Biochemist: The target is Arabidopsis thaliana F-actin-capping protein subunit alpha, part of the complex that caps actin filaments, and the binder is a nanobody.

The target sequence is: MADEEDELLETELSYDQKKEIAKWFFLNAPAGEINYVAKDLKAVLSDEEVYNEAAMEAFPVYNKTHMICLEMPSGAGDVIVSSYSEINENEYLDPRTAQVAIVDHVKQICTKVRPANDEELPSLYIEEYRYALDAEIQRYVSESYPKGMSAVNCVKGKDNEGPGSDFELVVIITAMRLSPQNFCNGSWRSVWNIDFQDESQVLDIKGKLQVGAHYFEEGNVELDAKKDFQDSTIFQSADDCAIAIANIIRHHETEYLASLEVAYSKLPDNTFKDLRRKLPVTRTLFPWQNTLQFSLTREVEKELGLGK

The starting nanobody is: ELQLVESGGGLVQAGGSLTVSCAASGFTFSTRAMAWSRQAPGKERELVATITSGGDTYYADTVKGRFTISRDNAKNTLYLQMNSLKPEDTAMYYCAASSPLWRFVDMGREYDYWGQGTQVTVSG

Co-folded model of the target and the binder:
Amino acid sequence: MADEEDELLETELSYDQKKEIAKWFFLNAPAGEINYVAKDLKAVLSDEEVYNEAAMEAFPVYNKTHMICLEMPSGAGDVIVSSYSEINENEYLDPRTAQVAIVDHVKQICTKVRPANDEELPSLYIEEYRYALDAEIQRYVSESYPKGMSAVNCVKGKDNEGPGSDFELVVIITAMRLSPQNFCNGSWRSVWNIDFQDESQVLDIKGKLQVGAHYFEEGNVELDAKKDFQDSTIFQSADDCAIAIANIIRHHETEYLASLEVAYSKLPDNTFKDLRRKLPVTRTLFPWQNTLQFSLTREVEKELGLGK
Amino acid sequence: ELQLVESGGGLVQAGGSLTVSCAASGFTFSTRAMAWSRQAPGKERELVATITSGGDTYYADTVKGRFTISRDNAKNTLYLQMNSLKPEDTAMYYCAASSPLWRFVDMGREYDYWGQGTQVTVSG
Repeated sequence: MADEEDELLETELSYDQKKEIAKWFFLNAPAGEINYVAKDLKAVLSDEEVYNEAAMEAFPVYNKTHMICLEMPSGAGDVIVSSYSEINENEYLDPRTAQVAIVDHVKQICTKVRPANDEELPSLYIEEYRYALDAEIQRYVSESYPKGMSAVNCVKGKDNEGPGSDFELVVIITAMRLSPQNFCNGSWRSVWNIDFQDESQVLDIKGKLQVGAHYFEEGNVELDAKKDFQDSTIFQSADDCAIAIANIIRHHETEYLASLEVAYSKLPDNTFKDLRRKLPVTRTLFPWQNTLQFSLTREVEKELGLGK
Repeated sequence: ELQLVESGGGLVQAGGSLTVSCAASGFTFSTRAMAWSRQAPGKERELVATITSGGDTYYADTVKGRFTISRDNAKNTLYLQMNSLKPEDTAMYYCAASSPLWRFVDMGREYDYWGQGTQVTVSG
């Protein structure tokens, strides 16, 4: 027992081991918090080359996974960084403006934009569907997601010129609540794949939702919830499809949010009021255990010997 | 589409009473935590009273015993009954609603939707 602990304390990690551990901490940073993790790692790691290489490898993955939003310099609004908008590692399509954002992942900025090439854009036929859907989703998000962002991308069948071939659109909805003054942050990411099937005249709709919370008042509690959805509707005009798809998305997401409200309302008011400032410190488990996942990130850091 | 419209403000004598109300539309009112906040000239916005979807209430110490928050879910309306008014109660009064999206994150500490406000002036 003691000999094993002494051997671990005396073992010097290799360059590659340090890099992989640093990447693990970057990739597991809660939504919106990678720069806090970066600051802590920079203060702990003595080898700047290990830090720089780990950051260069981790930030692109983190940014796409969390679908971060970056302001474009031309005043053209924001771009969502995702695998669905990716042209290459550093270039991301904004389908709404037909521009490509050039991104510095480690700095998390959009440095410049360029016009999209014709090959990077869907055909005019598909664009009619994408545009109509984008408008309906923007309306839904503005009503339901404070400071939320959305995008609609064509991910298959981009060059289809008319009826007779399948295509796929993806709806992304992302929102974040950064509230460091209350020692909590939250995230919402939903992705909806819509498969437009010409032969069957059906839209196959699949949704994936990930909801997160991080409480960090005198401790760390991470909540992570995932939900999958499946639905369908008929293949209609661009405008009718857009309305039907947006209504399906609104229904499923609203129903899931209502289930969270039910779980929240079952908490005893006195217990919740008494513990709400102290929950991270006490490590008290929420009654939402079946809906949410807890994480003890601080304990993992301590066991790896990366603590300050 | 989501709208919060306050009304019922006005001029009232010190020691008097006034009720302000907030009409809500564009969302499911009965499931939302609601609040009244106020802002006096040159001061920061102050949370005055809150009411949960289940009807539980909280009051700032400055208004306890004088103000009563209530809701009518059938009319989608929030109320604030203000009694024993003092000149220091003079402020713009704002209606606020939570987003269900973030309630489990901030534990009811923050409100995402705000009305334009109604002025309450206490003279004397």

Where do they meet?

Structural biologist: The nanobody's CDR3 loop lies against target strands and neighboring loops and helices, a surface of both hydrophobic and charged residues. All structures and binding effects here are computed estimates, untested by experiment. Numbering is sequential along each chain, without an antibody scheme.

Biochemist: With that nanobody as the parent sequence, what does M107->D in CDR3 do?

Structural biologist: Predicted affinity is about the same, so the change is not kept. Methionine rests against target Y215, F272 and F286. With aspartate the pose shifts: it meets target L296 and V300 and makes a backbone hydrogen bond to T297. New contacts with target E299 may help offset leaving the aromatic patch.

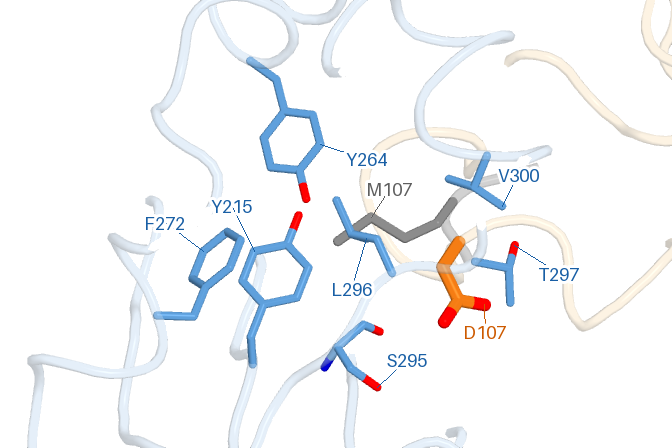
M107->D, with the old side chain gray, the new one orange, and target residues including Y215, F272, L296 and T297 blue. The close-ups each come from a single predicted structure, whose polar contacts are dashed; the text follows the consensus of the predictions, so the two can differ.

Biochemist: What about V105->M + R109->A, both in CDR3?

Structural biologist: This mutant is predicted to bind more weakly. In the parent sequence, V105 lies against target C184, N185 and G186, while R109 hydrogen-bonds to the backbone of target N182. The mutant has no reliable modeled pose, and neither change can be blamed separately.

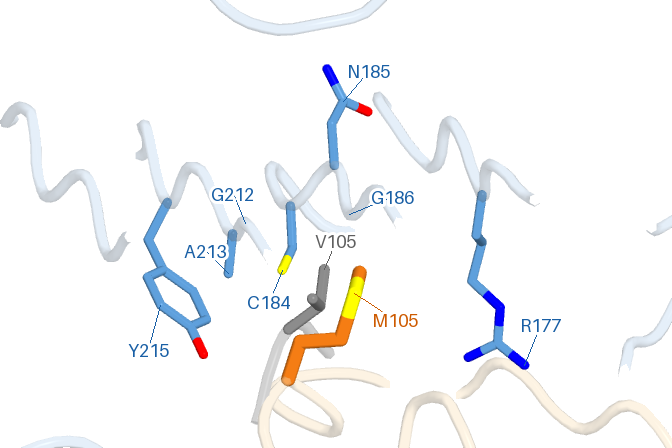
V105->M, shown with target C184, N185 and G186.

Biochemist: And S99->R + V105->S in the same loop?

Structural biologist: Predicted affinity is lower. Binder S99 sits against target P146, where arginine may be too bulky, and serine at 105 offers less hydrophobic surface than valine. Either could matter, but the mutant's placement is too uncertain to tell.

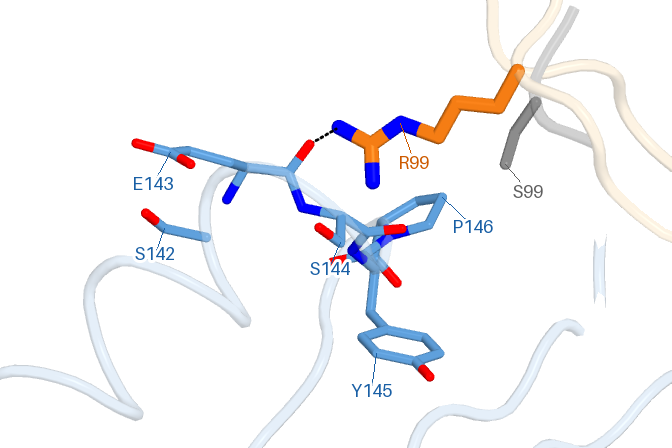
S99->R beside the target stretch from S142 to P146.

Biochemist: How does F104->I + V105->I, also in CDR3, fare?

Structural biologist: It is predicted to bind far more tightly, and becomes the parent sequence. Before, F104 touches target V211, A213 and W288 and makes a backbone hydrogen bond to Y215. Now I105 takes over that bond and the A213 contact, while I104 settles against target L257, L260, E261 and Y264. The loop seems to fit better with a branched hydrophobic side chain on that helix, though the credit belongs to the pair.

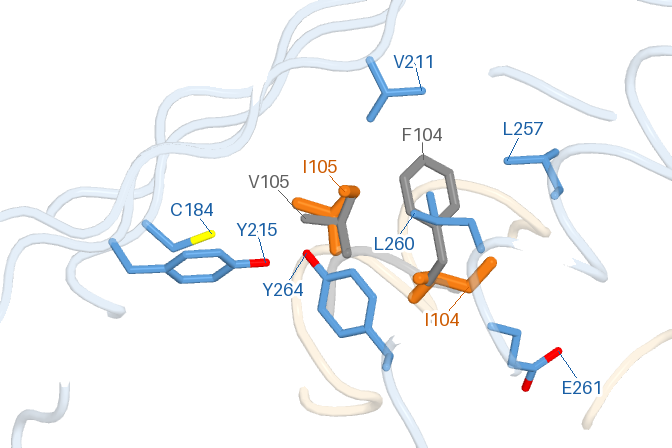
F104->I + V105->I, with the old binder laid onto the new pose, near target Y215, L257, L260 and Y264.

Biochemist: What does R109->A do alone in this background?

Structural biologist: It leaves predicted affinity essentially unchanged, and arginine stays. R109 now touches target N182 and R276, and alanine retains the N182 contact, suggesting that the long charged side chain adds little.

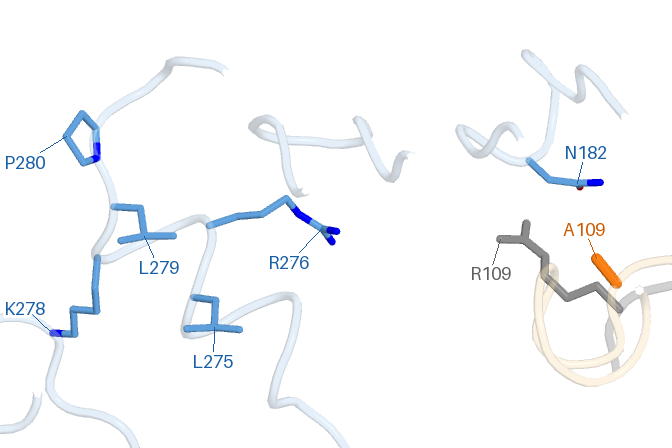
R109->A near target N182 and R276.

Biochemist: What happens with W102->Y in CDR3?

Structural biologist: The mutant is predicted to bind far more weakly. Tryptophan spreads across target P146, A175, M176, R177 and G186, whereas tyrosine yields no dependable pose. Its smaller ring probably cannot cover the same surface.

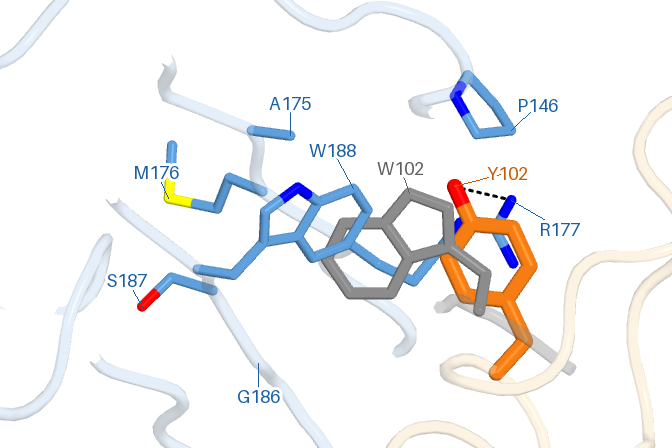
W102->Y among target P146, A175, M176, R177 and G186.

Biochemist: And R32->F, over in CDR1?

Structural biologist: Predicted affinity is higher, and the change joins the parent sequence. Arginine hydrogen-bonds to the backbone of target E143, while phenylalanine leans on target S144. Nearby, binder T28 gains hydrogen bonds to the target's E143 backbone and to R250, so the benefit may come from seating CDR1 better.

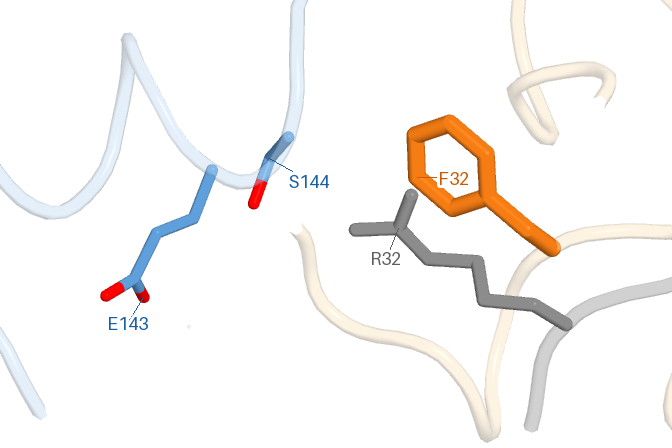
R32->F beside target E143 and S144.

Biochemist: Back in CDR3, what about D106->N?

Structural biologist: Predicted affinity is much lower. Aspartate forms a salt bridge with target R177, but asparagine only grazes target C184. Since the side chains are similar in size, losing the negative charge is the likely cause.

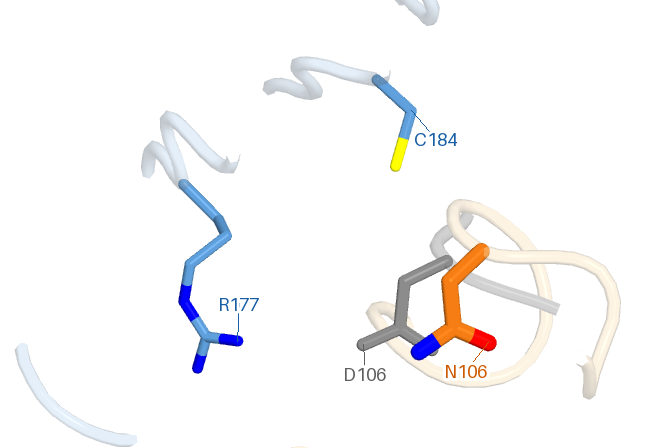
D106->N with target R177 and C184.

Biochemist: How does R103->H in that loop compare?

Structural biologist: It is predicted to bind more weakly. Arginine pairs with target E261, whereas histidine, shorter and mostly uncharged, finds no lasting partner. The missing salt bridge plausibly explains this, and neighboring binder I104 also loses touch with target L257.

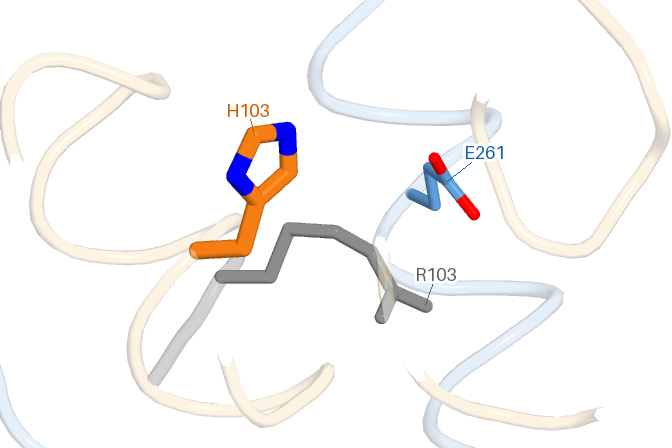
R103->H with target E261.

Biochemist: What does L101->F, also in CDR3, do?

Structural biologist: Far weaker binding is predicted. Leucine nestles among target Y145, W188 and L257. Phenylalanine keeps W188 and L257 but trades Y145 for S187 and V211, while binder T28 loses its hydrogen bond to target R250. The larger ring may displace its neighbors, although the contacts alone don't explain so large a drop.

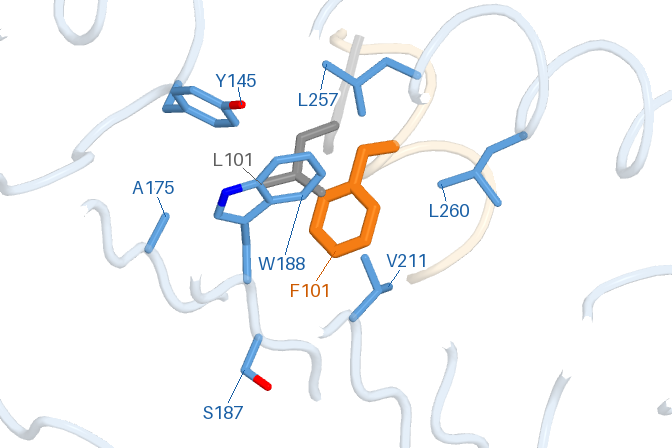
L101->F among target Y145, S187, W188, V211 and L257.

Biochemist: And D106->E?

Structural biologist: This mutant is predicted to bind slightly more tightly, and is carried forward. Glutamate preserves the salt bridge to target R177, adds a hydrogen bond to S179 and rests against C184. Its extra reach with the same charge probably helps. Meanwhile, binder R109 loses both an attraction to target E217 and a potential repulsion from R276.

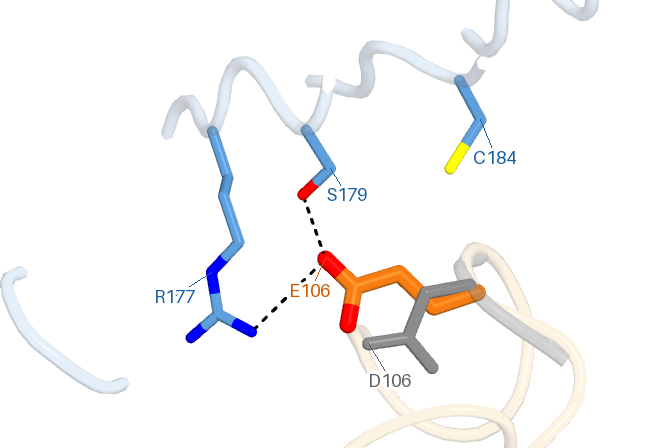
D106->E with target R177, S179 and C184.

Biochemist: What about E110->T, further along CDR3?

Structural biologist: Predicted affinity hardly moves, so glutamate remains. It hydrogen-bonds to target Q181 and N182, while threonine merely brushes R177 and N182. Those bonds may be worth little, or the returning salt bridge between binder R109 and target E217 may compensate.

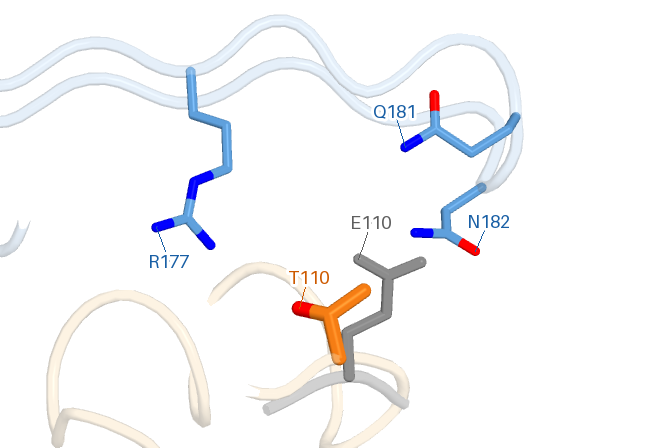
E110->T near target R177, Q181 and N182.

Biochemist: How does W102->Q fare?

Structural biologist: It is predicted to bind much more weakly. Of the target patch under tryptophan, glutamine touches only R177. Together with the tyrosine mutant, this suggests that the position needs the breadth of the indole ring.

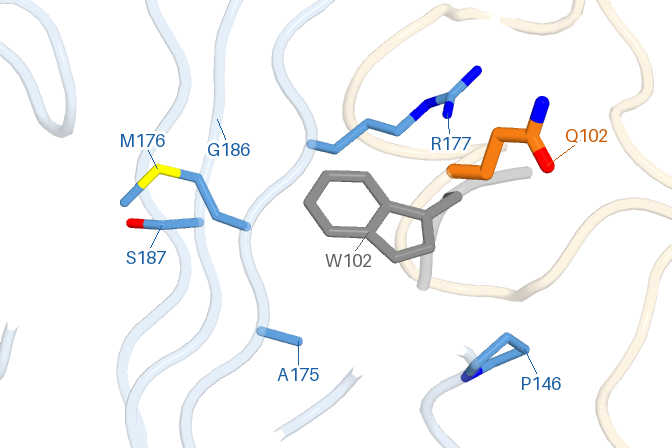
W102->Q with target P146, A175, M176, R177 and G186.

Biochemist: And E106->T?

Structural biologist: Predicted affinity is far lower. Threonine still touches target C184 but loses the salt bridge to R177 and the hydrogen bond to S179. Both neutral residues tried here fare poorly against the acidic ones, pointing to charge as the main requirement.

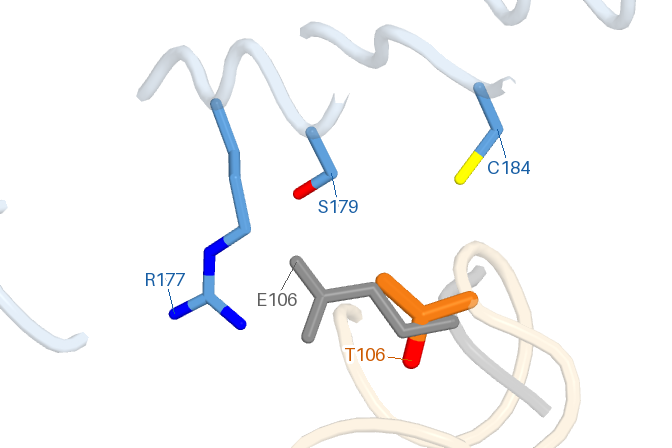
E106->T beside target R177, S179 and C184.

Biochemist: Which design ranks best overall?

Structural biologist: The one carrying R32->F + F104->I + V105->I + D106->E, which is predicted to bind far more tightly than the starting nanobody.

Its sequence is: ELQLVESGGGLVQAGGSLTVSCAASGFTFSTFAMAWSRQAPGKERELVATITSGGDTYYADTVKGRFTISRDNAKNTLYLQMNSLKPEDTAMYYCAASSPLWRIIEMGREYDYWGQGTQVTVSG

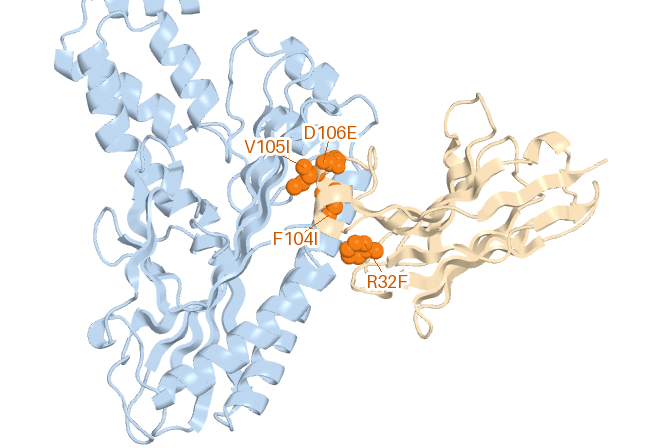
The whole final complex, with the target pale blue, the binder pale orange, and side chains that differ from the start as orange spheres.

Biochemist: So what does this target want from a binder?

Structural biologist: The predictions favor a closely fitted hydrophobic core in CDR3: leucine at 101 against target W188, tryptophan at 102 across the strands, and isoleucines together at 104 and 105, the former on the helix around target L260. They also favor complementary charges, with arginine at 103 facing target E261 and an acid at 106 facing target R177, glutamate by a small margin. In CDR1, phenylalanine is preferred to arginine at 32.

Binder positions 107, 109 and 110 tolerate the individual changes tried, although aspartate at 107 shifts the pose. The predictions argue against a bulky ring at 101, a smaller side chain at 102, and removing the charge at 103 or 106.